The target is a BolA family transcriptional regulator from Pseudomonadota.

Target sequence: MEDVQNKIRDSISKRIAVSHLVVEGDGSHFQAIIVSNAFDKLGRVERHKLVYDALGNCFAEDVHALSFKTYTEDEWKNLK

Starting binder sequence: NNEEEEEARAEELIREIERLASRNPRLARRLAERLENNPPALEILMVMVMDAAYSKLTAEEIIENAREEYGEKAEPAFDVFRELFKLMQ

Modelled complex:
Amino acid sequence: MEDVQNKIRDSISKRIAVSHLVVEGDGSHFQAIIVSNAFDKLGRVERHKLVYDALGNCFAEDVHALSFKTYTEDEWKNLK
Amino acid sequence: NNEEEEEARAEELIREIERLASRNPRLARRLAERLENNPPALEILMVMVMDAAYSKLTAEEIIENAREEYGEKAEPAFDVFRELFKLMQ
């Protein structure tokens, strides 16, 4: 359980400069909150593509069901 | 080097959807009816298709996530997405 969360966390942070990253899950379903200014000026499609590119082959072996939300630092601040 | 370095873009996803629709007249009609004049819903559909291609979520999980994240903007995409999801399986 922690291994899959760590793989997701490591894959994202290796390729995306995150300021805040939360990955949670129950073993079969995982959720992530990804905060990065790398998302600045990117639309919904481009943000999702960037995350899936960062995840790479994680989905081929261990990661099954992942949903995620992407924010810039300003967007994240304004949610609060 | 090449096509793989190009990021998935709205145009690439639209072309794949159009390819599937060209073999499915009912899907093509529904795409036009629901999404032709609704850019936000089309964008949300493309995100949902990416989720289906890369994640092991069910169609209903993807729909529920989109409803939760985008609200009413996502609604026009749902029945089109269900059809696309079946074709992608």

All structures and effects on binding described here are computed by a model rather than measured.

Would you expect the binder replacement E5A to destabilise the binder–target complex?

Prediction: No, stability likely stays about the same. Position 5 lies in the binder's first helix, and neither glutamate nor alanine makes a lasting contact with the target from there. The starting design remains the parent sequence, the best design so far, on which new trials are built.

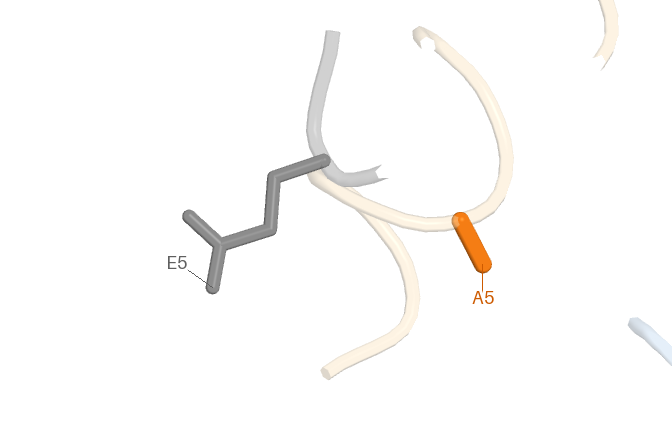
Close-up of E5A with the old binder laid onto the new pose, the old side chain gray and the new one orange; target residues, blue in close-ups, are too distant to appear here. The close-ups each come from a single predicted structure, whose polar contacts are dashed; the discussion ignores those that don't recur across predictions.

Could D51Y and K56L together weaken the interaction with the target?

Prediction: Yes, they likely weaken it greatly. In the parent sequence, D51 in helix 3 hydrogen-bonds to target Y52, while the loop residue K56 rests against target H64 and shares a backbone-to-backbone hydrogen bond with it. The variant cannot be placed reliably on the target, so its contacts are unknown. Tyrosine may be too bulky for the aspartate's place, but either replacement could be responsible. Both are dropped.

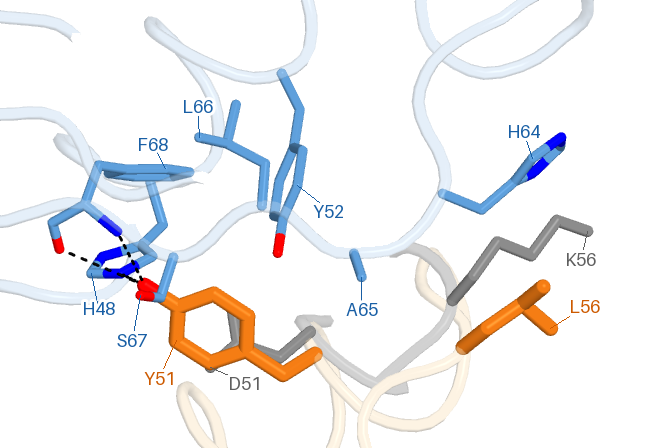
D51Y and K56L, shown with target H48, Y52 and H64 through F68.

Is the variant with L35I and K56P predicted to be the better binder?

Prediction: No, it is predicted to be far worse and is discarded. Binder L35, in helix 2, has no persistent target contact to lose, whereas K56 bonds through its backbone to target H64. Proline lacks an amide hydrogen and restricts backbone shape, so it may disturb this loop. That remains an inference, since the replacements come together and yield no dependable bound structure.

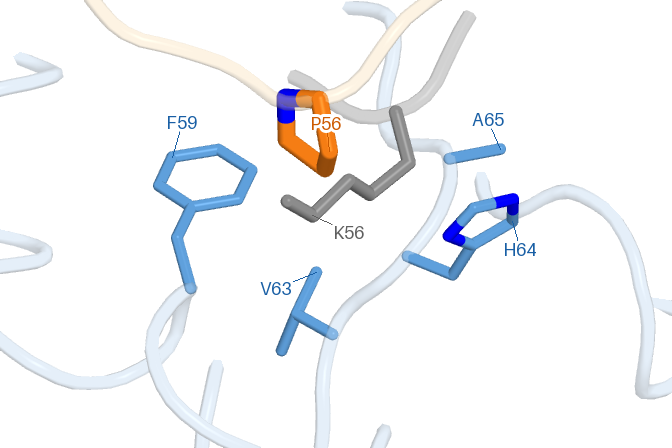
K56P, shown with target F59, V63, H64 and A65.

Would you expect R9K with E69L to destabilise the complex?

Prediction: No, the complex is likely stabilised by a large margin. Binder position 9, in helix 1, stays out of steady contact. In helix 4, binder E69 only grazes target K69, but L69 packs against both target K69 and Y71, plausibly because leucine suits the lysine's hydrocarbon stem and the aromatic ring. Elsewhere, binder D51 gains a hydrogen bond to target H48, and binder N65 now meets target S67 and bonds to the backbone of target F68. This trial alone cannot divide the credit, and both replacements enter the parent sequence.

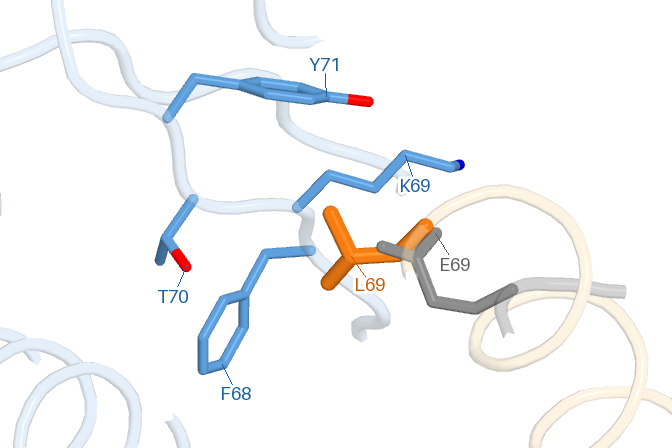
E69L, shown with target F68, K69, T70 and Y71.

Could N2S with V47H weaken the interaction?

Prediction: Yes, it is likely much weaker, and the parent sequence stands. Binder N2, in helix 1, has no regular partner, but V47 in helix 3 nestles against target R44, V45 and H48. A larger, more polar histidine may fit poorly there. The model finds no convincing arrangement for the variant, so V47H is only the more plausible culprit.

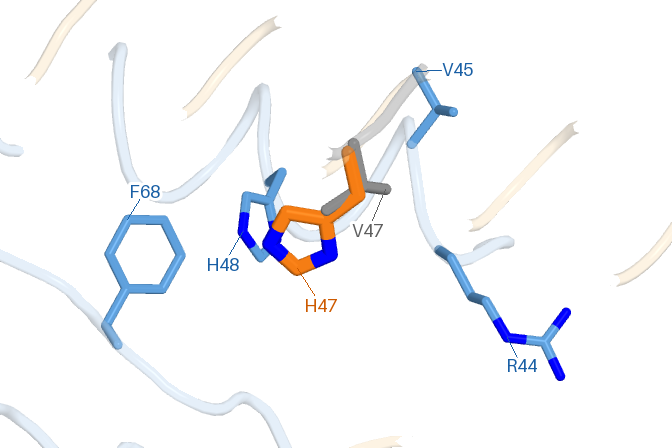
V47H with the variant laid onto the earlier design's pose, beside target R44, V45, H48 and F68.

Is the L69E variant predicted to be the better binder?

Prediction: No, it is predicted to be far worse. The leucine's packing against target K69 and Y71 gives way to a glutamate that merely brushes target F68 and K69. Binder D51 loses its bond to target H48, and binder N65 loses its contacts with target S67 and F68. Because binder K9 is still present, this reversal isolates position 69 and points to leucine as the source of the earlier gain. L69 stays.

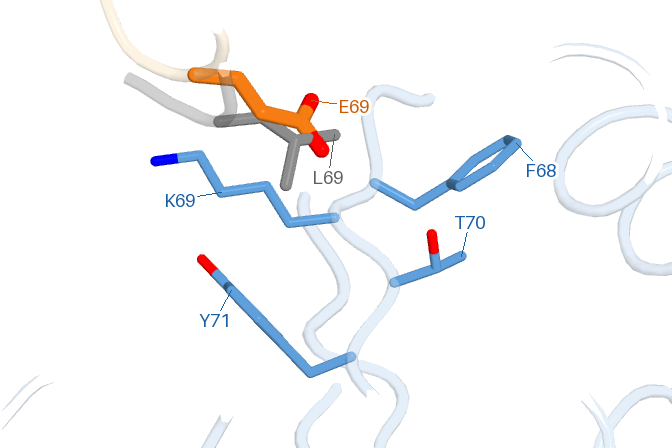
L69E, shown with target F68, K69, T70 and Y71.

Would you expect V47K with S55Q to destabilise the complex?

Prediction: Yes, the complex is likely strongly destabilised, and neither is kept. Binder V47 sits against target R44, V45 and H48, while the loop residue S55 touches target F59 and hydrogen-bonds to the backbone of target H64 and L66. No trustworthy pose emerges for the variant. Lysine would bring a long, positive side chain near target R44, and glutamine might not reproduce the serine's bonds, but their effects cannot be separated.

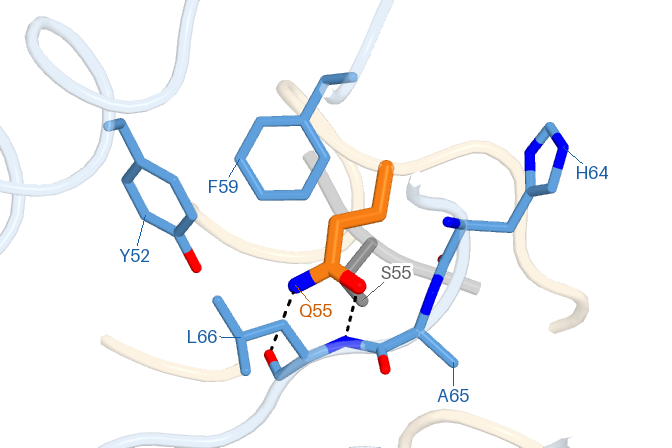
S55Q, shown with target Y52, F59, H64, A65 and L66.

Could L27R weaken the interaction with the target?

Prediction: Unlikely; it is expected to strengthen it. Neither leucine nor arginine at this helix 2 position keeps contact with the target. Elsewhere, binder E16 gains a salt bridge with target K49, while binder E43 stops packing against target R44 and bonding to its backbone. The benefit is presumably indirect, and the contacts do not show how it arises. R27 joins the parent sequence.

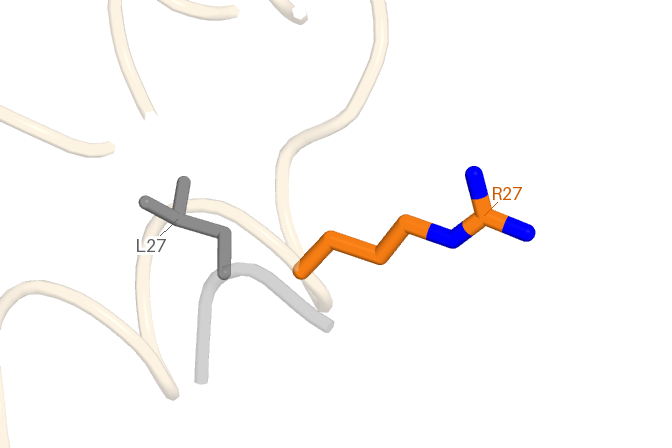
L27R with the old binder laid onto the new pose and no target residue near enough to draw.

Is the E68D variant predicted to be the better binder?

Prediction: No, it is predicted to be comparable. Binder E68, in helix 4, lies against target K69 and forms a salt bridge with it. The shorter aspartate keeps the packing but loses the bridge, which suggests that this charge pair adds little. The parent sequence retains E68.

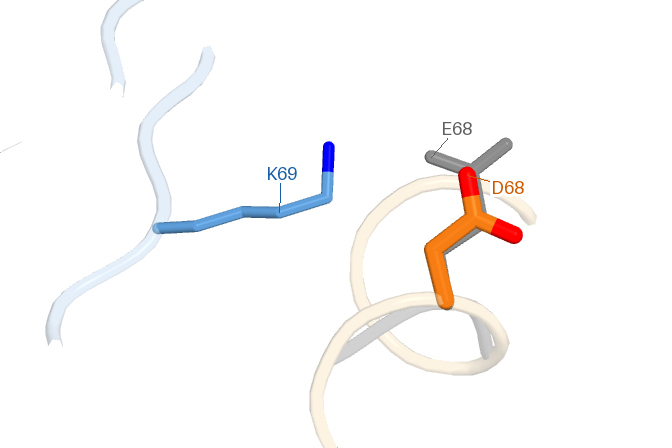
E68D, shown with target K69.

Would you expect E68D combined with Y70F to destabilise the complex?

Prediction: No, stability likely stays about the same. Binder D68 again lacks the bridge to target K69. Nearby in helix 4, F70 leans on target R44 as the tyrosine does, so the hydroxyl appears dispensable. Binder E43 trades its salt bridge with target R44 for packing and a bond to that residue's backbone, while binder I44 and S55 lose their packing against target R44 and F59, respectively. Neither replacement is carried forward.

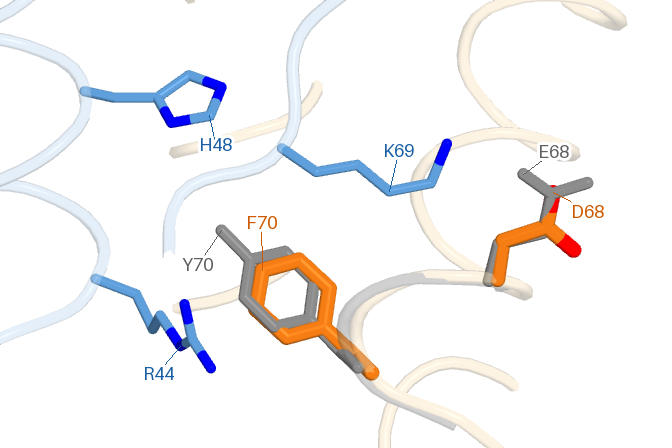
E68D and Y70F, shown with target R44, H48 and K69.

Could E16K with Y54F weaken the interaction?

Prediction: Unlikely; it is expected to stay similar. Reversing the charge at binder position 16, in helix 1, removes the salt bridge to target K49 and leaves no lasting contact, which casts doubt on that bridge as the reason for the L27R gain. In helix 3, F54 preserves the tyrosine's packing against target Y52, so the ring seems sufficient. The parent sequence is unchanged.

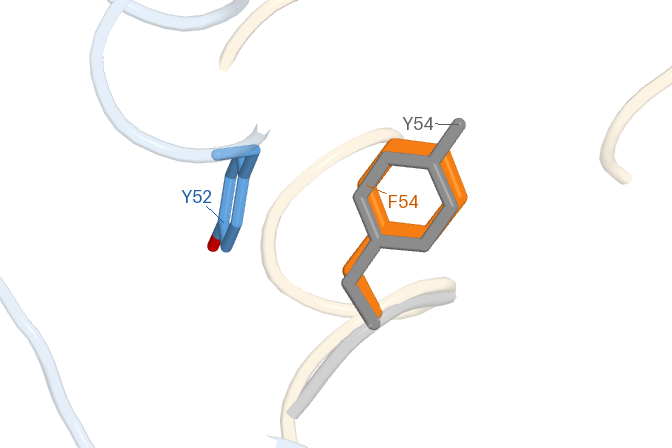
Y54F, shown with target Y52.

Is the K56E variant predicted to be the better binder?

Prediction: No, it is predicted to bind about as well, and K56 stays. Both lysine and glutamate at this loop position rest against target H64 and make the same backbone-to-backbone hydrogen bond. A bond between main chains needs no particular side-chain charge, which probably explains why the reversal is tolerated.

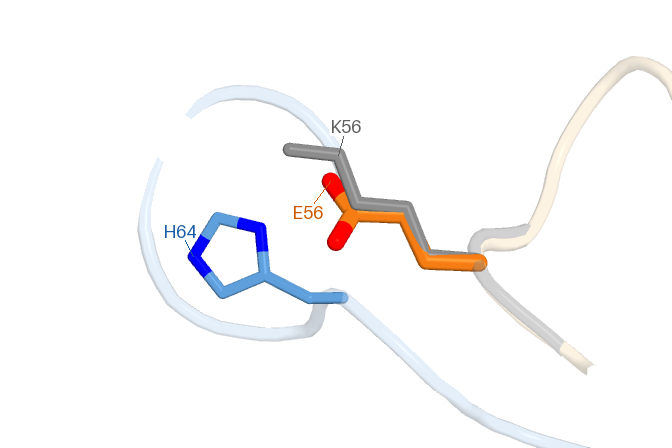
K56E, shown with target H64.

Would you expect S55A to destabilise the complex?

Prediction: No, the complex is likely about as stable as before. Without its hydroxyl, this binder loop residue loses the hydrogen bonds to the backbone of target H64 and L66 but still touches target F59. Those bonds may bring little net benefit, since polar groups must give up water to form them. The parent sequence keeps S55.

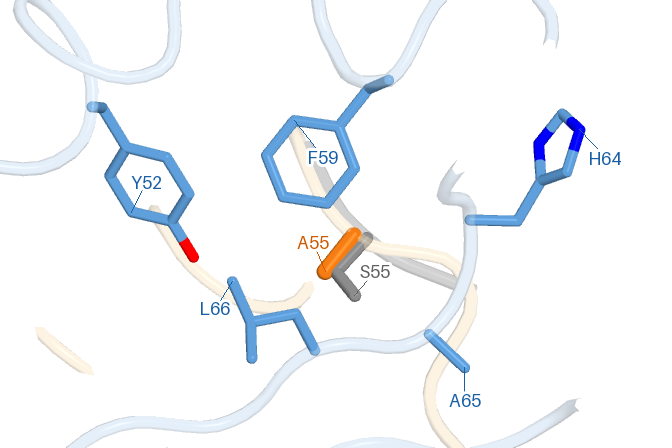
S55A, shown with target Y52, F59, H64, A65 and L66.

Could P40Q with N65F weaken the interaction?

Prediction: Yes, it likely weakens sharply, and both are set aside. Binder position 40, in helix 3, only skims target R44 before and after. In helix 4, N65 packs against target S67 and K69 and hydrogen-bonds to target K69 and the F68 backbone. Phenylalanine touches all of these but cannot supply the bonds. Binder L13 and M50 gain contact with target V45, yet binder S55, E68 and L69 lose their packing against target F59, K69 and Y71, respectively. The ring may shift the binder along the target's strand, though P40Q cannot be excluded.

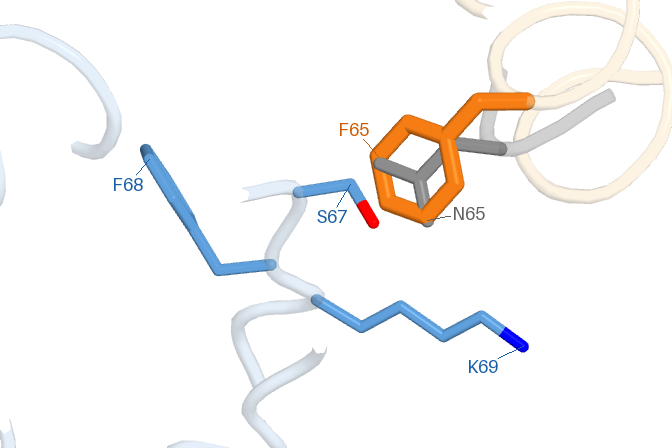
N65F, shown with target S67, F68 and K69.

Is the variant with L57V and E68D predicted to be the better binder?

Prediction: No, it is predicted to be comparable and is not adopted. The binder's loop residue L57 covers target A65, L66 and S67, and the smaller valine still reaches A65 and L66. Binder D68 once more touches target K69 without a salt bridge. Shortening both side chains appears to cost little.

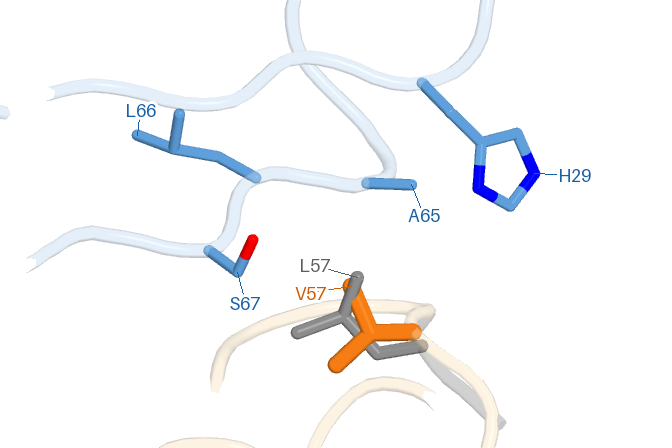
L57V, shown with target H29, A65, L66 and S67.

Would you expect L57M to destabilise the complex?

Prediction: Yes, the complex is likely far less stable, so L57 stays. Methionine meets the same target residues as leucine, A65, L66 and S67, so the contacts do not explain the loss. Given that valine is tolerated, one possibility is that this spot prefers a compact, branched side chain to a longer, flexible one.

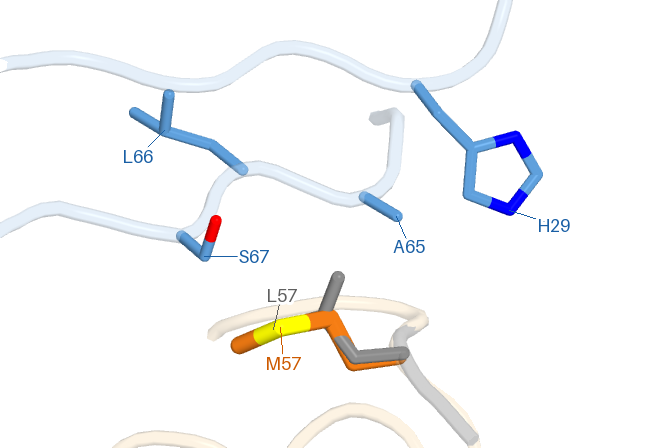
L57M, shown with target H29, A65, L66 and S67.

Could K56A with E68W weaken the interaction?

Prediction: Yes, a large weakening is likely, and neither is retained. Binder A56 preserves the backbone bond and packing with target H64. Binder W68 lies against target K69 without the salt bridge, and binder N65 loses contact with target S67. Earlier trials tolerate losing either the lysine or that bridge, so the tryptophan's bulk or the alanine's small size is a more plausible cause. This trial cannot tell them apart.

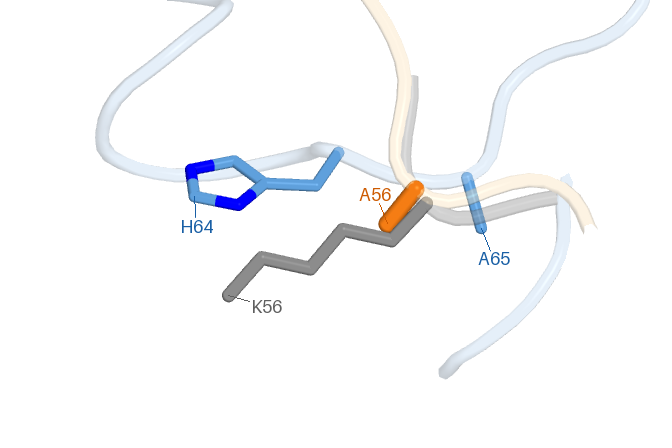
K56A, shown with target H64 and A65.

Is the variant with E16Q and S55M predicted to be the better binder?

Prediction: No, it is predicted to be comparable. Binder Q16 makes a hydrogen bond to target K49 in place of the salt bridge. Binder M55 gives up the serine's bonds to the target backbone and spreads across target Y52, F59, H64, A65 and L66. There seems to be room for a larger nonpolar side chain, but the broader contact brings no clear gain, and the parent sequence stands.

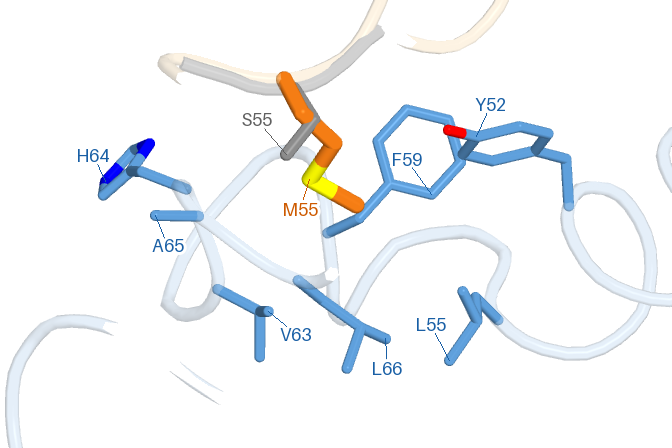
S55M, shown with target residues including Y52, F59, H64, A65 and L66.

The best design overall carries R9K, L27R and E69L, and it is predicted to bind far better than the starting design, with a confidently modelled interface.

Final binder sequence: NNEEEEEAKAEELIREIERLASRNPRRARRLAERLENNPPALEILMVMVMDAAYSKLTAEEIIENARELYGEKAEPAFDVFRELFKLMQ

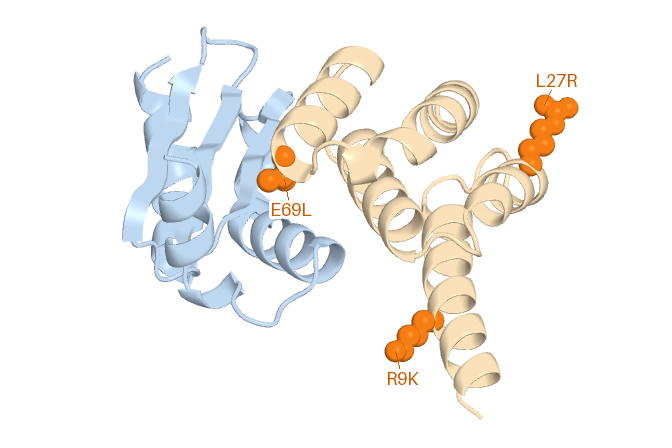
The whole final complex, with the target pale blue, the binder pale orange and the side chains that differ from the start as orange spheres.

The predictions favor a binder that covers both the target's helical patch at R44, V45, H48, K49 and Y52 and its strand from A65 to Y71. Along the strand, the clearest preference is for leucine over glutamate at binder position 69, giving nonpolar packing against target K69 and Y71. Binder position 57 appears to need a branched hydrophobic residue, leucine or valine, and fares badly with methionine. Paired replacements suggest, less firmly, keeping a small hydrophobic residue at binder position 47 and compact hydrogen-bonding residues at 51 and 65. Away from the interface, arginine is favored over leucine at binder position 27, for reasons that remain unclear.

The predictions allow more freedom elsewhere on the binder: tyrosine or phenylalanine at 54 and 70, serine, alanine or methionine at 55, either charge at 56, and loss of the salt bridge at 16 or 68. They caution against histidine or lysine at 47, large aromatic rings at 51, 65 or 68, glutamine at 55, and proline, leucine or alanine at 56, although each of these is tested only alongside another replacement.